# Side-chain replacements in a nanobody modelled against toxin YoeB

The nanobody covered a surface of toxin YoeB from the Patescibacteria group where helices meet strands and hydrophobic side chains lie among charged ones. Every structure and binding effect described here came from computation rather than experiment.

Target sequence: MELRFTTSFEAEHKKITRGNDPLKRKIKKQLRLLLANINHPSLRLHKLASGLFWSISIDKSVRALIIIEKEWIYVYHIGKHEDVY

Starting nanobody: EVQLVESGGGVVQPGGSLRLSCAASGFSFDLLPLYWYRQAAGIERELIASIDIFDTPKYVDSVKGRFTISRDNSENTMYLQMNSLRAEDTGLYYCATFVPSKRTRPLVWGQGTLVTVSS

Backbone model:
């Protein structure tokens, strides 16, 4: 199981982590946890009502949207709760 | 689009050392898993080392203990330090990564750098 990132995620990640090294480290921590144990409680994994994306928690206000495939997890978006839903 | 350029290949005696570099552009480097492959004449490319976005290295048995993969996100460059080189290490060395945003299999490859180990 491996991670792949979209260009949308790349742009959003650059924007939200600019001047915010703690957030950048937290994103890596949560992505590592996602690969190790997708059901870990701190991820707060749930499927969005639209049916396309799953959401995982980065911190109290920031979430990432993913698509889960058989061989890889596709990380599509990242941002504050209101910006990604 | 992601582009990869290898460098650092050359001719070296058995027991010698080389350091290969792979410069990446066109995507955030720290989001790229990175791989070294090699290809000897008449043989398919083989994966020899990888380093993930968490800086965790992996090696095949034939190079373990002799080769060290690393990455420097500030220089957008991956390295392969090759020590205790042997004749069977001769080949064309490629760096590779997954194509971002594609659901299909493809790896992006550099053009390769030639390593020749000979007396």
């Amino acid at each position: 199981m491996e991670l792949r990132f979209t260009t949308s995620f790349e742009a959003e990640h650059k924007k939200i982590t600019r001047g915010n090294d703690p957030l950048k480290r937290k994103i890596k921590k949560q992505l590592r946890l996602l690969l190790a144990n997708i059901n870990h409680p701190s991820l707060r994994l749930h499927k969005l009502a639209s049916g396309l994306f799953w959401s995982i928690s980065i911190d109290k206000s920031v979430r990432a949207l993913i698509i889960i495939e058989k061989e890889w997890i596709y990380v599509y978006h990242i941002g504050k709760h209101e910006d990604v839903y | 689009e992601v582009q990869l350029v290898e460098s650092g290949g050359g001719v070296v005696q058995p027991g010698g050392s080389l350091r290969l570099s792979c410069a990446a552009s066109g995507f955030s480097f720290d989001l790229l898993p990175l791989y070294w492959y090699r290809q000897a004449a008449g043989i398919e490319r083989e994966l020899i080392a990888s380093i993930d976005i968490f800086d965790t290295p992996k090696y095949v048995d034939s190079v373990k203990g002799r080769f060290t993969i690393s990455r420097d996100n500030s220089e957008n460059t991956m390295y392969l330090q090759m020590n205790s080189l042997r004749a069977e290490d001769t080949g064309l060395y490629y760096c590779a990564t997954f194509v971002p945003s594609k659901r299909t299999r493809p790896l992006v490859w550099g053009q390769g750098t030639l390593v020749t180990v000979s007396s």

Numbering is sequential along each chain, without an antibody scheme. Initially, binder CDR1 lay against target F5, F9 and E10, CDR2 against target F5, K28, L31, R32 and L35, and CDR3 near target R4, E69 and W72. Each round modified the baseline, meaning the best design up to that point.

## CDR1, CDR2 and the helical face

In round 1, D30N/I53P was evaluated for binding, and the prediction was strongly unfavorable. Binder D30 had formed a salt bridge with target K24, while I53 had touched target F5 and made a backbone hydrogen bond to K28. The variant could not be placed reliably, perhaps because it lost a charge and proline constrained CDR2.

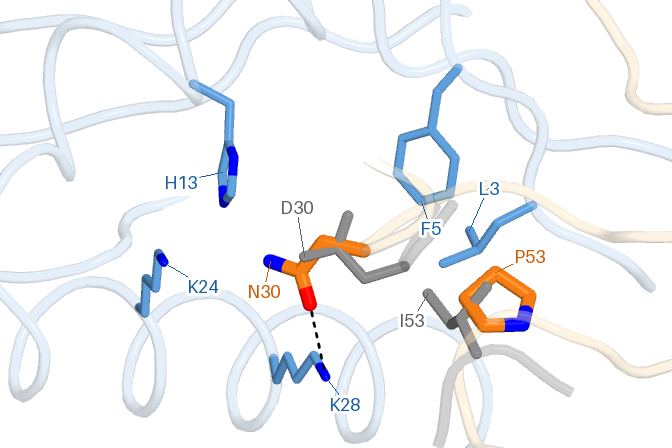
D30N/I53P near target F5, K24 and K28, with old side chains gray, new ones orange and target residues blue. Only one of the repeated predictions is pictured each time, with dashes for its possible hydrogen bonds; the text counts only contacts that most of the models share.

The F27K/D30E/L31K/F98N variant of round 2 was expected to bind far more weakly than the baseline. No dependable complex emerged. Binder F27 and L31 had rested on target F5 and E10, and F98 on target R4, so exchanging three hydrophobic side chains for polar ones plausibly disrupted packing.

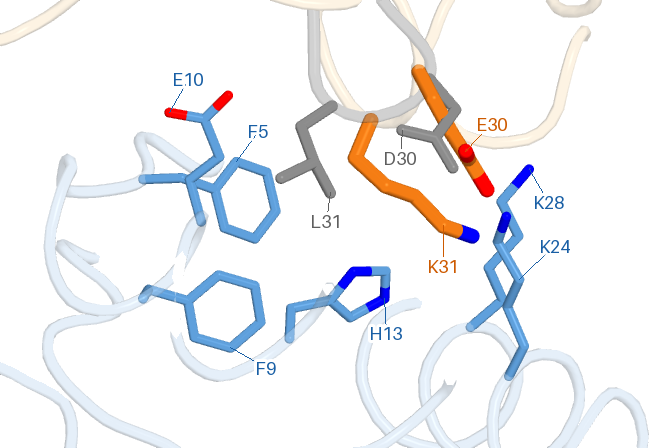
L31K and D30E laid onto the earlier pose, near target F5, F9, E10 and K24.

For S28R/F54D/R103M/T104W in round 3, the computed verdict was strongly unfavorable. Binder S28 had hydrogen-bonded to target E10, F54 had covered target L31 and L35, and R103 had paired with target E69, whereas T104 had no steady partner. The variant's position was uncertain, though aspartate seemed ill suited to a hydrophobic patch.

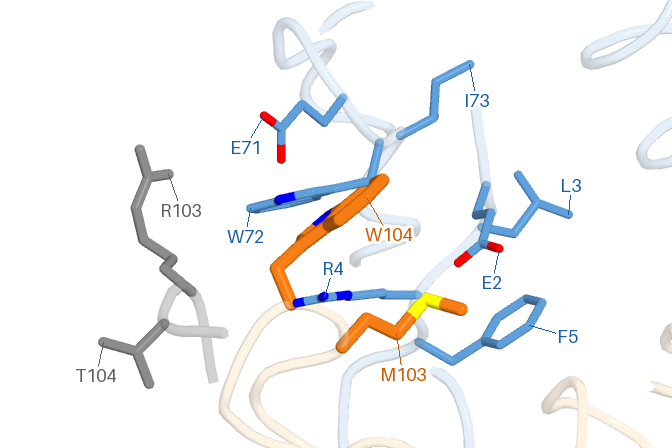
T104W and R103M laid onto the earlier pose, near target R4, F5 and W72.

Introducing I53Y/T56D in round 4 raised predicted affinity, and the variant became the baseline. Binder Y53 kept the contact with target F5 and also lay against K28 and L31. Binder D56 formed a salt bridge with target R32, which threonine had only grazed. Broader packing and charge pairing may both have helped, although binder R103 lost its contact with target W72.

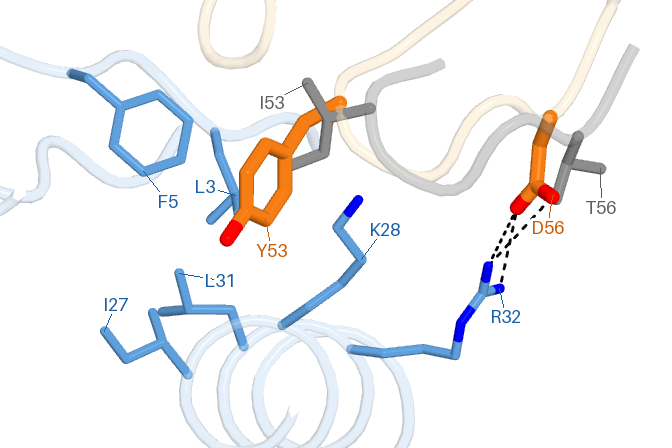
I53Y/T56D beside target F5, K28, L31 and R32.

The L31K/Y53N variant of round 5 was predicted to lose much of its affinity. Binder L31 had nestled against target F5, F9 and E10, and Y53 had shared F5. No reliable arrangement was found, consistent with this aromatic patch needing nonpolar cover.

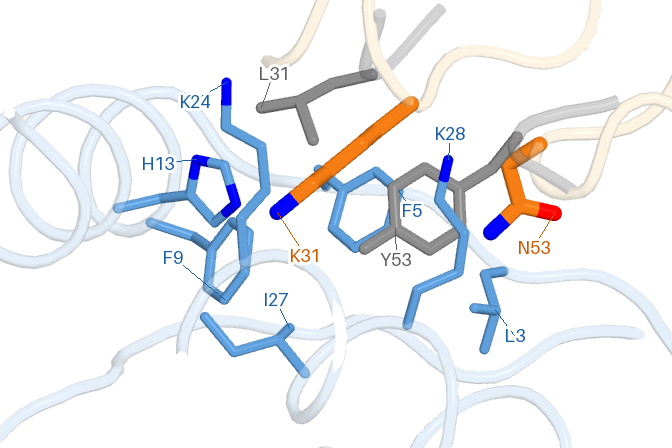
L31K/Y53N laid onto the earlier pose, near target F5, F9 and K28.

## The hydrophobic center and its margins

Compared with the baseline, S28A/R105T in round 6 showed essentially unchanged modelled affinity and was not retained. Binder A28 lost the side-chain hydrogen bond to target E10 but kept the backbone bond and packing, suggesting that the hydroxyl was dispensable. R105T removed both a like-charge approach to target R4 and packing against W72, effects that may have cancelled.

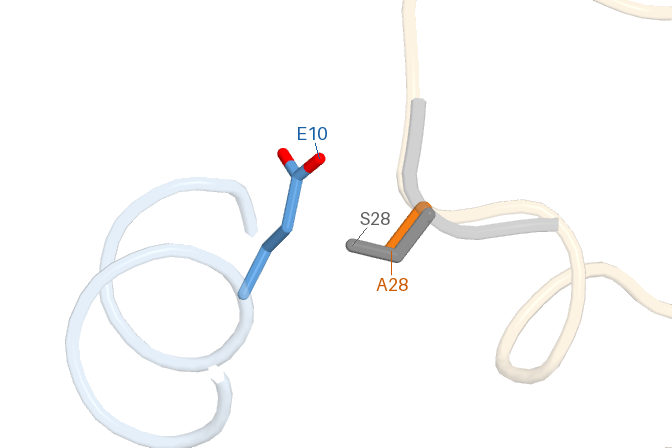
S28A beside target E10.

Round 7 evaluated Y53L/R105T, and the predicted effect was strongly unfavorable. The variant had no well-defined placement. Since R105T had been tolerated alongside S28A, the likelier cause was losing the tyrosine ring that spanned target F5, K28 and L31.

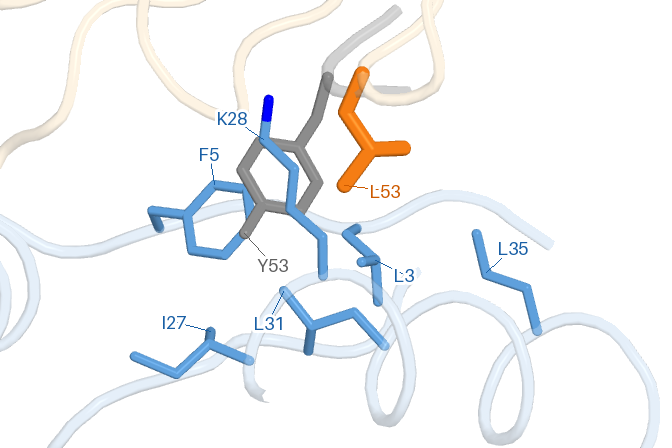
Y53L beside target F5, K28 and L31.

In round 8, F54L/R103Y was expected to bind far more weakly than the baseline. Binder F54 had contacted target L3, K28, L31, R32 and L35, while R103 then only skirted the target. No trustworthy complex resulted, possibly because leucine could not fill the ring's space.

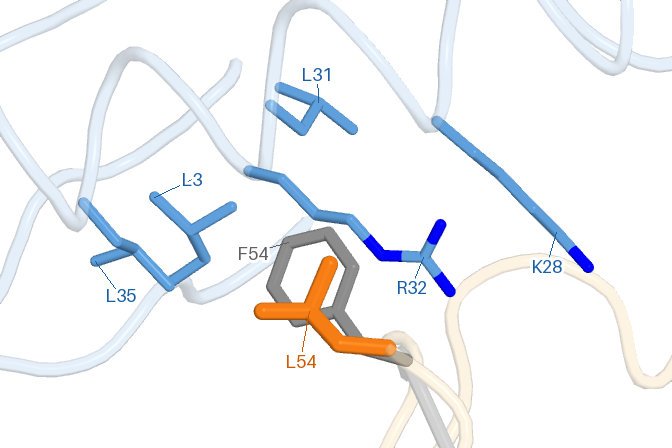
F54L among target L3, K28, L31, R32 and L35.

For D30Y/K102Y in round 9, the modelled verdict was strongly unfavorable. Binder Y30 exchanged the salt bridge to target K24 for packing against E10 and K14 and a hydrogen bond to H13. Binder Y102 settled against target I67 and Y76, where lysine had made little contact. These additions apparently did not offset the lost bridge and a loosened CDR1, in which F27 left target T7 and E10, and S28 lost its backbone bond to E10.

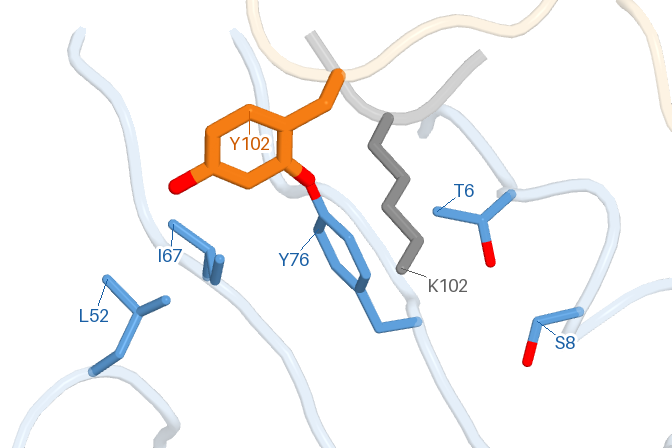
K102Y near target L52, I67 and Y76.

Introducing L31F/F54P in round 10 sharply lowered predicted affinity and left the binding geometry unresolved. Phenylalanine may have crowded target F5 and F9 where leucine had fitted, and proline probably could not reproduce the reach of binder F54 across the target helix.

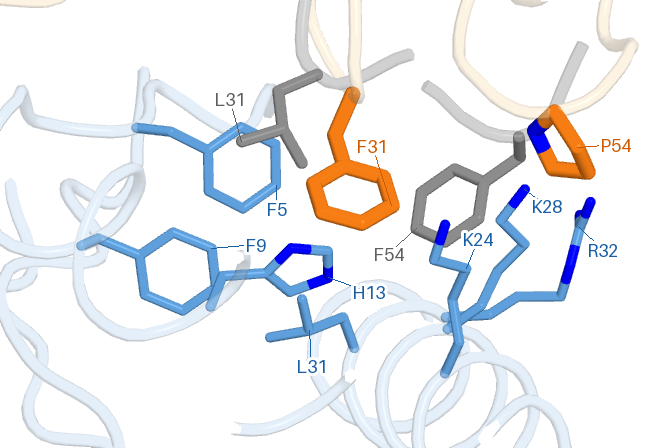
L31F/F54P laid onto the earlier pose, near target F5, F9, L31 and R32.

## Around target K24, K28 and R32

The S28A/D30E/D55E/F98Y variant of round 11 was predicted to gain affinity and became the baseline. Binder E55 formed a salt bridge with target K28, which the shorter aspartate had scarcely reached, and E30 preserved the bridge to target K24. Binder A28 still touched target E10 but without hydrogen bonds, and Y98 lost steady contact with target R4. The new bridge was a plausible explanation, although no replacement was tested alone.

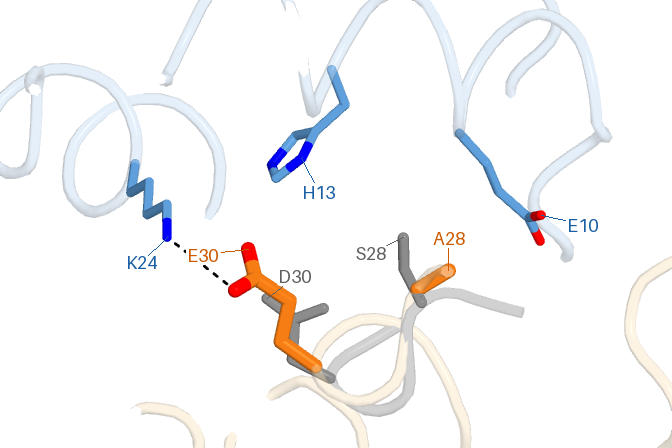
S28A and D30E near target E10, H13 and K24.

Relative to this baseline, F27Y/L31M/E55N/D56W in round 12 showed a large loss of computed affinity. The replacements removed the acids paired with target K28 and R32 and altered two side chains resting on target E10. Without a credible complex, their contributions could not be separated.

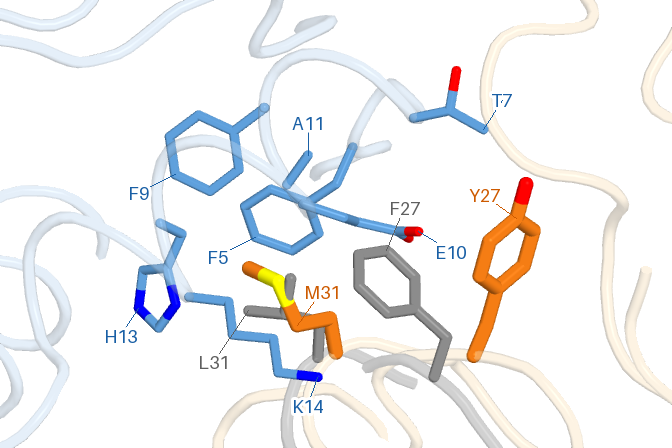
L31M and F27Y near target F5, F9 and E10.

Round 13 tested E30T/F54I, and the prediction was strongly unfavorable. Threonine lacked the charge that had paired with target K24, and isoleucine lacked the ring that had reached target L3, L31 and L35. Either loss might explain why the variant could not be positioned with confidence.

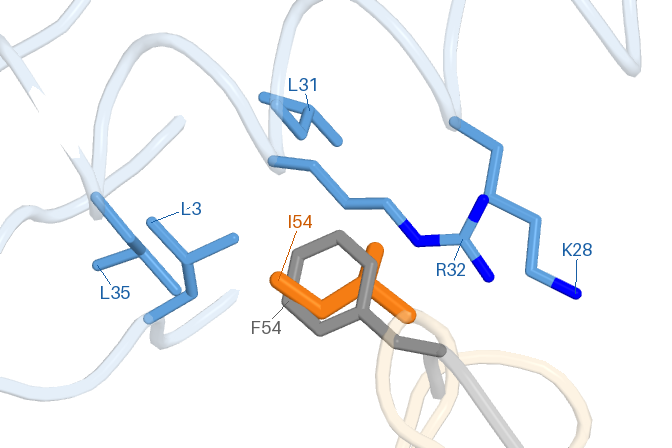
F54I among target L3, K28, L31, R32 and L35.

Y53L/R105T, applied to the newer baseline in round 14, was expected to weaken binding greatly. Binder L53 retained target F5 but lost K28 and L31, while T105 gave up only a glancing contact with target R4. Binder R103 gained a backbone hydrogen bond to target Y74. The pattern again suggested insufficient packing at position 53.

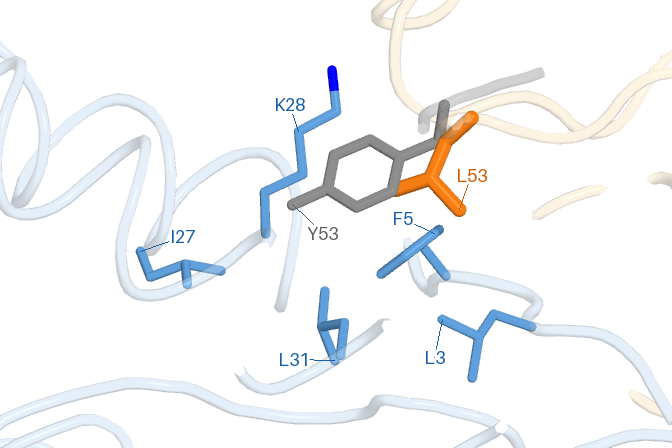
Y53L near target F5, I27, K28 and L31.

For Y53I/D56T in round 15, the computed verdict was strongly unfavorable. Restoring these starting residues left binder I53 touching only target F5 and abolished the salt bridge to target R32. This supported the value of the round 4 pair without distinguishing its members.

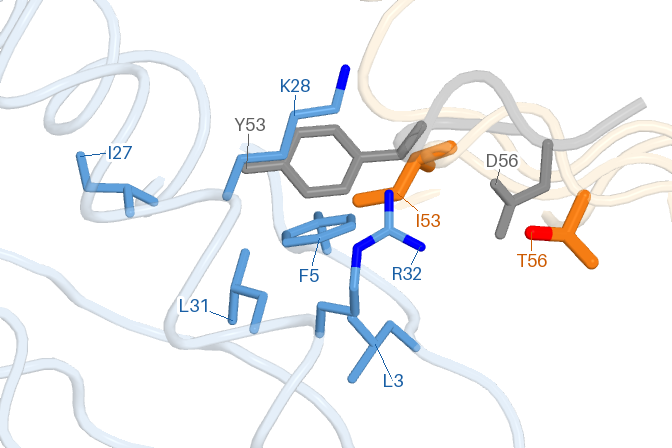
Y53I/D56T beside target F5, K28, L31 and R32.

Introducing F54I/R105Q in round 16 greatly lowered modelled affinity. Binder I54 kept most of phenylalanine's partners but missed target L3, and D56 lost its bridge to target R32. Binder Y53 gained a hydrogen bond to target H13 and packing against I27, while position 105 remained peripheral. The branched isoleucine may have shifted how CDR2 sat on the helix.

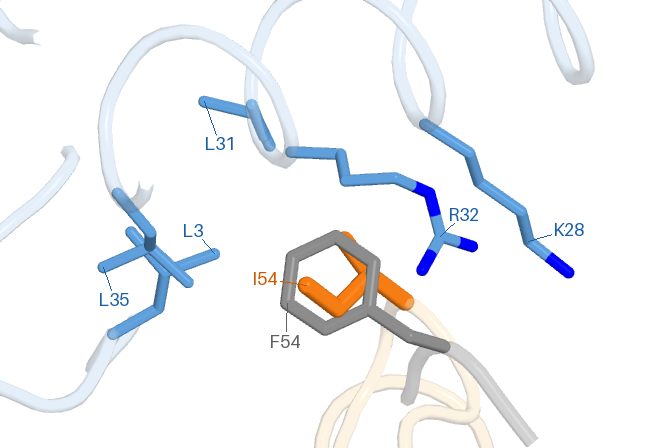
F54I near target L3, L31, R32 and L35.

## CDR3, the target strands and CDR2

The L32A/P100G variant of round 17 was predicted to gain affinity and became the baseline. Neither new residue steadily touched the target; previously, binder L32 had no stable partner and P100 only brushed target T7. Elsewhere, binder R103 gained a backbone hydrogen bond to target R4 and packing against W72, E30 packed against target K24, and F27 left target E10. Any benefit was probably indirect, with smaller residues letting the loops settle differently.

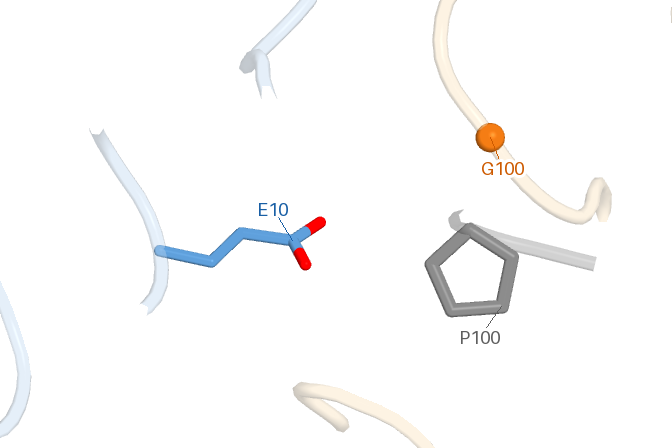
P100G shown with target E10.

Compared with that baseline, Y53I/E55D/D56T/K102G in round 18 showed a large loss of predicted affinity. The salt bridges to target K28 and R32 disappeared, binder I53 packed against only target F5, and binder F54 lost target L3. Binder G102 kept the backbone bond to target R4, and E30 gained contact with target H13, so the CDR2 changes were the likelier cause.

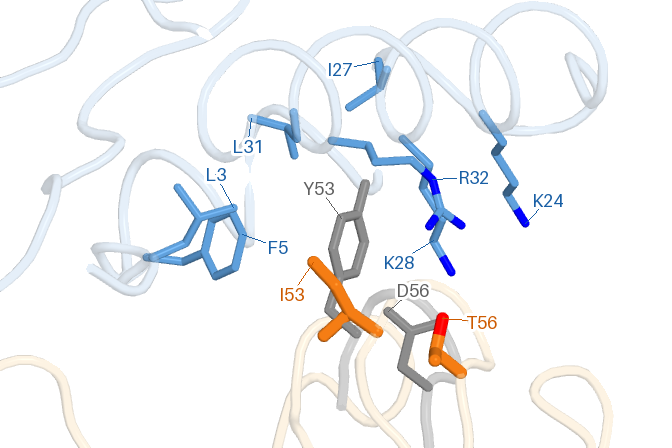
Y53I and D56T near target L3, F5, K28 and R32.

## The whole interface

The best design was that of round 17, which carried S28A/D30E/L32A/I53Y/D55E/T56D/F98Y/P100G and was predicted to bind far better than the starting nanobody.

Final sequence: EVQLVESGGGVVQPGGSLRLSCAASGFAFELAPLYWYRQAAGIERELIASIDYFEDPKYVDSVKGRFTISRDNSENTMYLQMNSLRAEDTGLYYCATYVGSKRTRPLVWGQGTLVTVSS

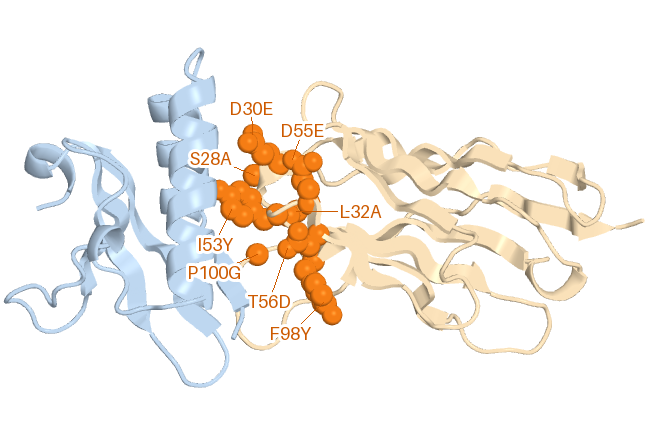
The final complex, with the target pale blue, the binder pale orange and side chains differing from the start as orange spheres.

The predictions favored a hydrophobic center bordered by acids. Binder L31 covered target F5 and F9, while aromatic Y53 and F54 together spanned target L3, F5, K28, L31, R32 and L35. Binder E30, E55 and D56 matched target K24, K28 and R32, respectively; either acid formed the bridge at position 30, but only glutamate did so at 55. Small residues at binder 32 and 100 were favored as a pair, in a design where CDR3 made backbone bonds to target R4 and binder R103 engaged target E69 and W72.

The predictions disfavored variants that replaced binder L31, put nonaromatic residues at 53 or 54, or neutralized the acids, even when new contacts appeared elsewhere. Because replacements always came in groups, these preferences for individual positions remained inferences.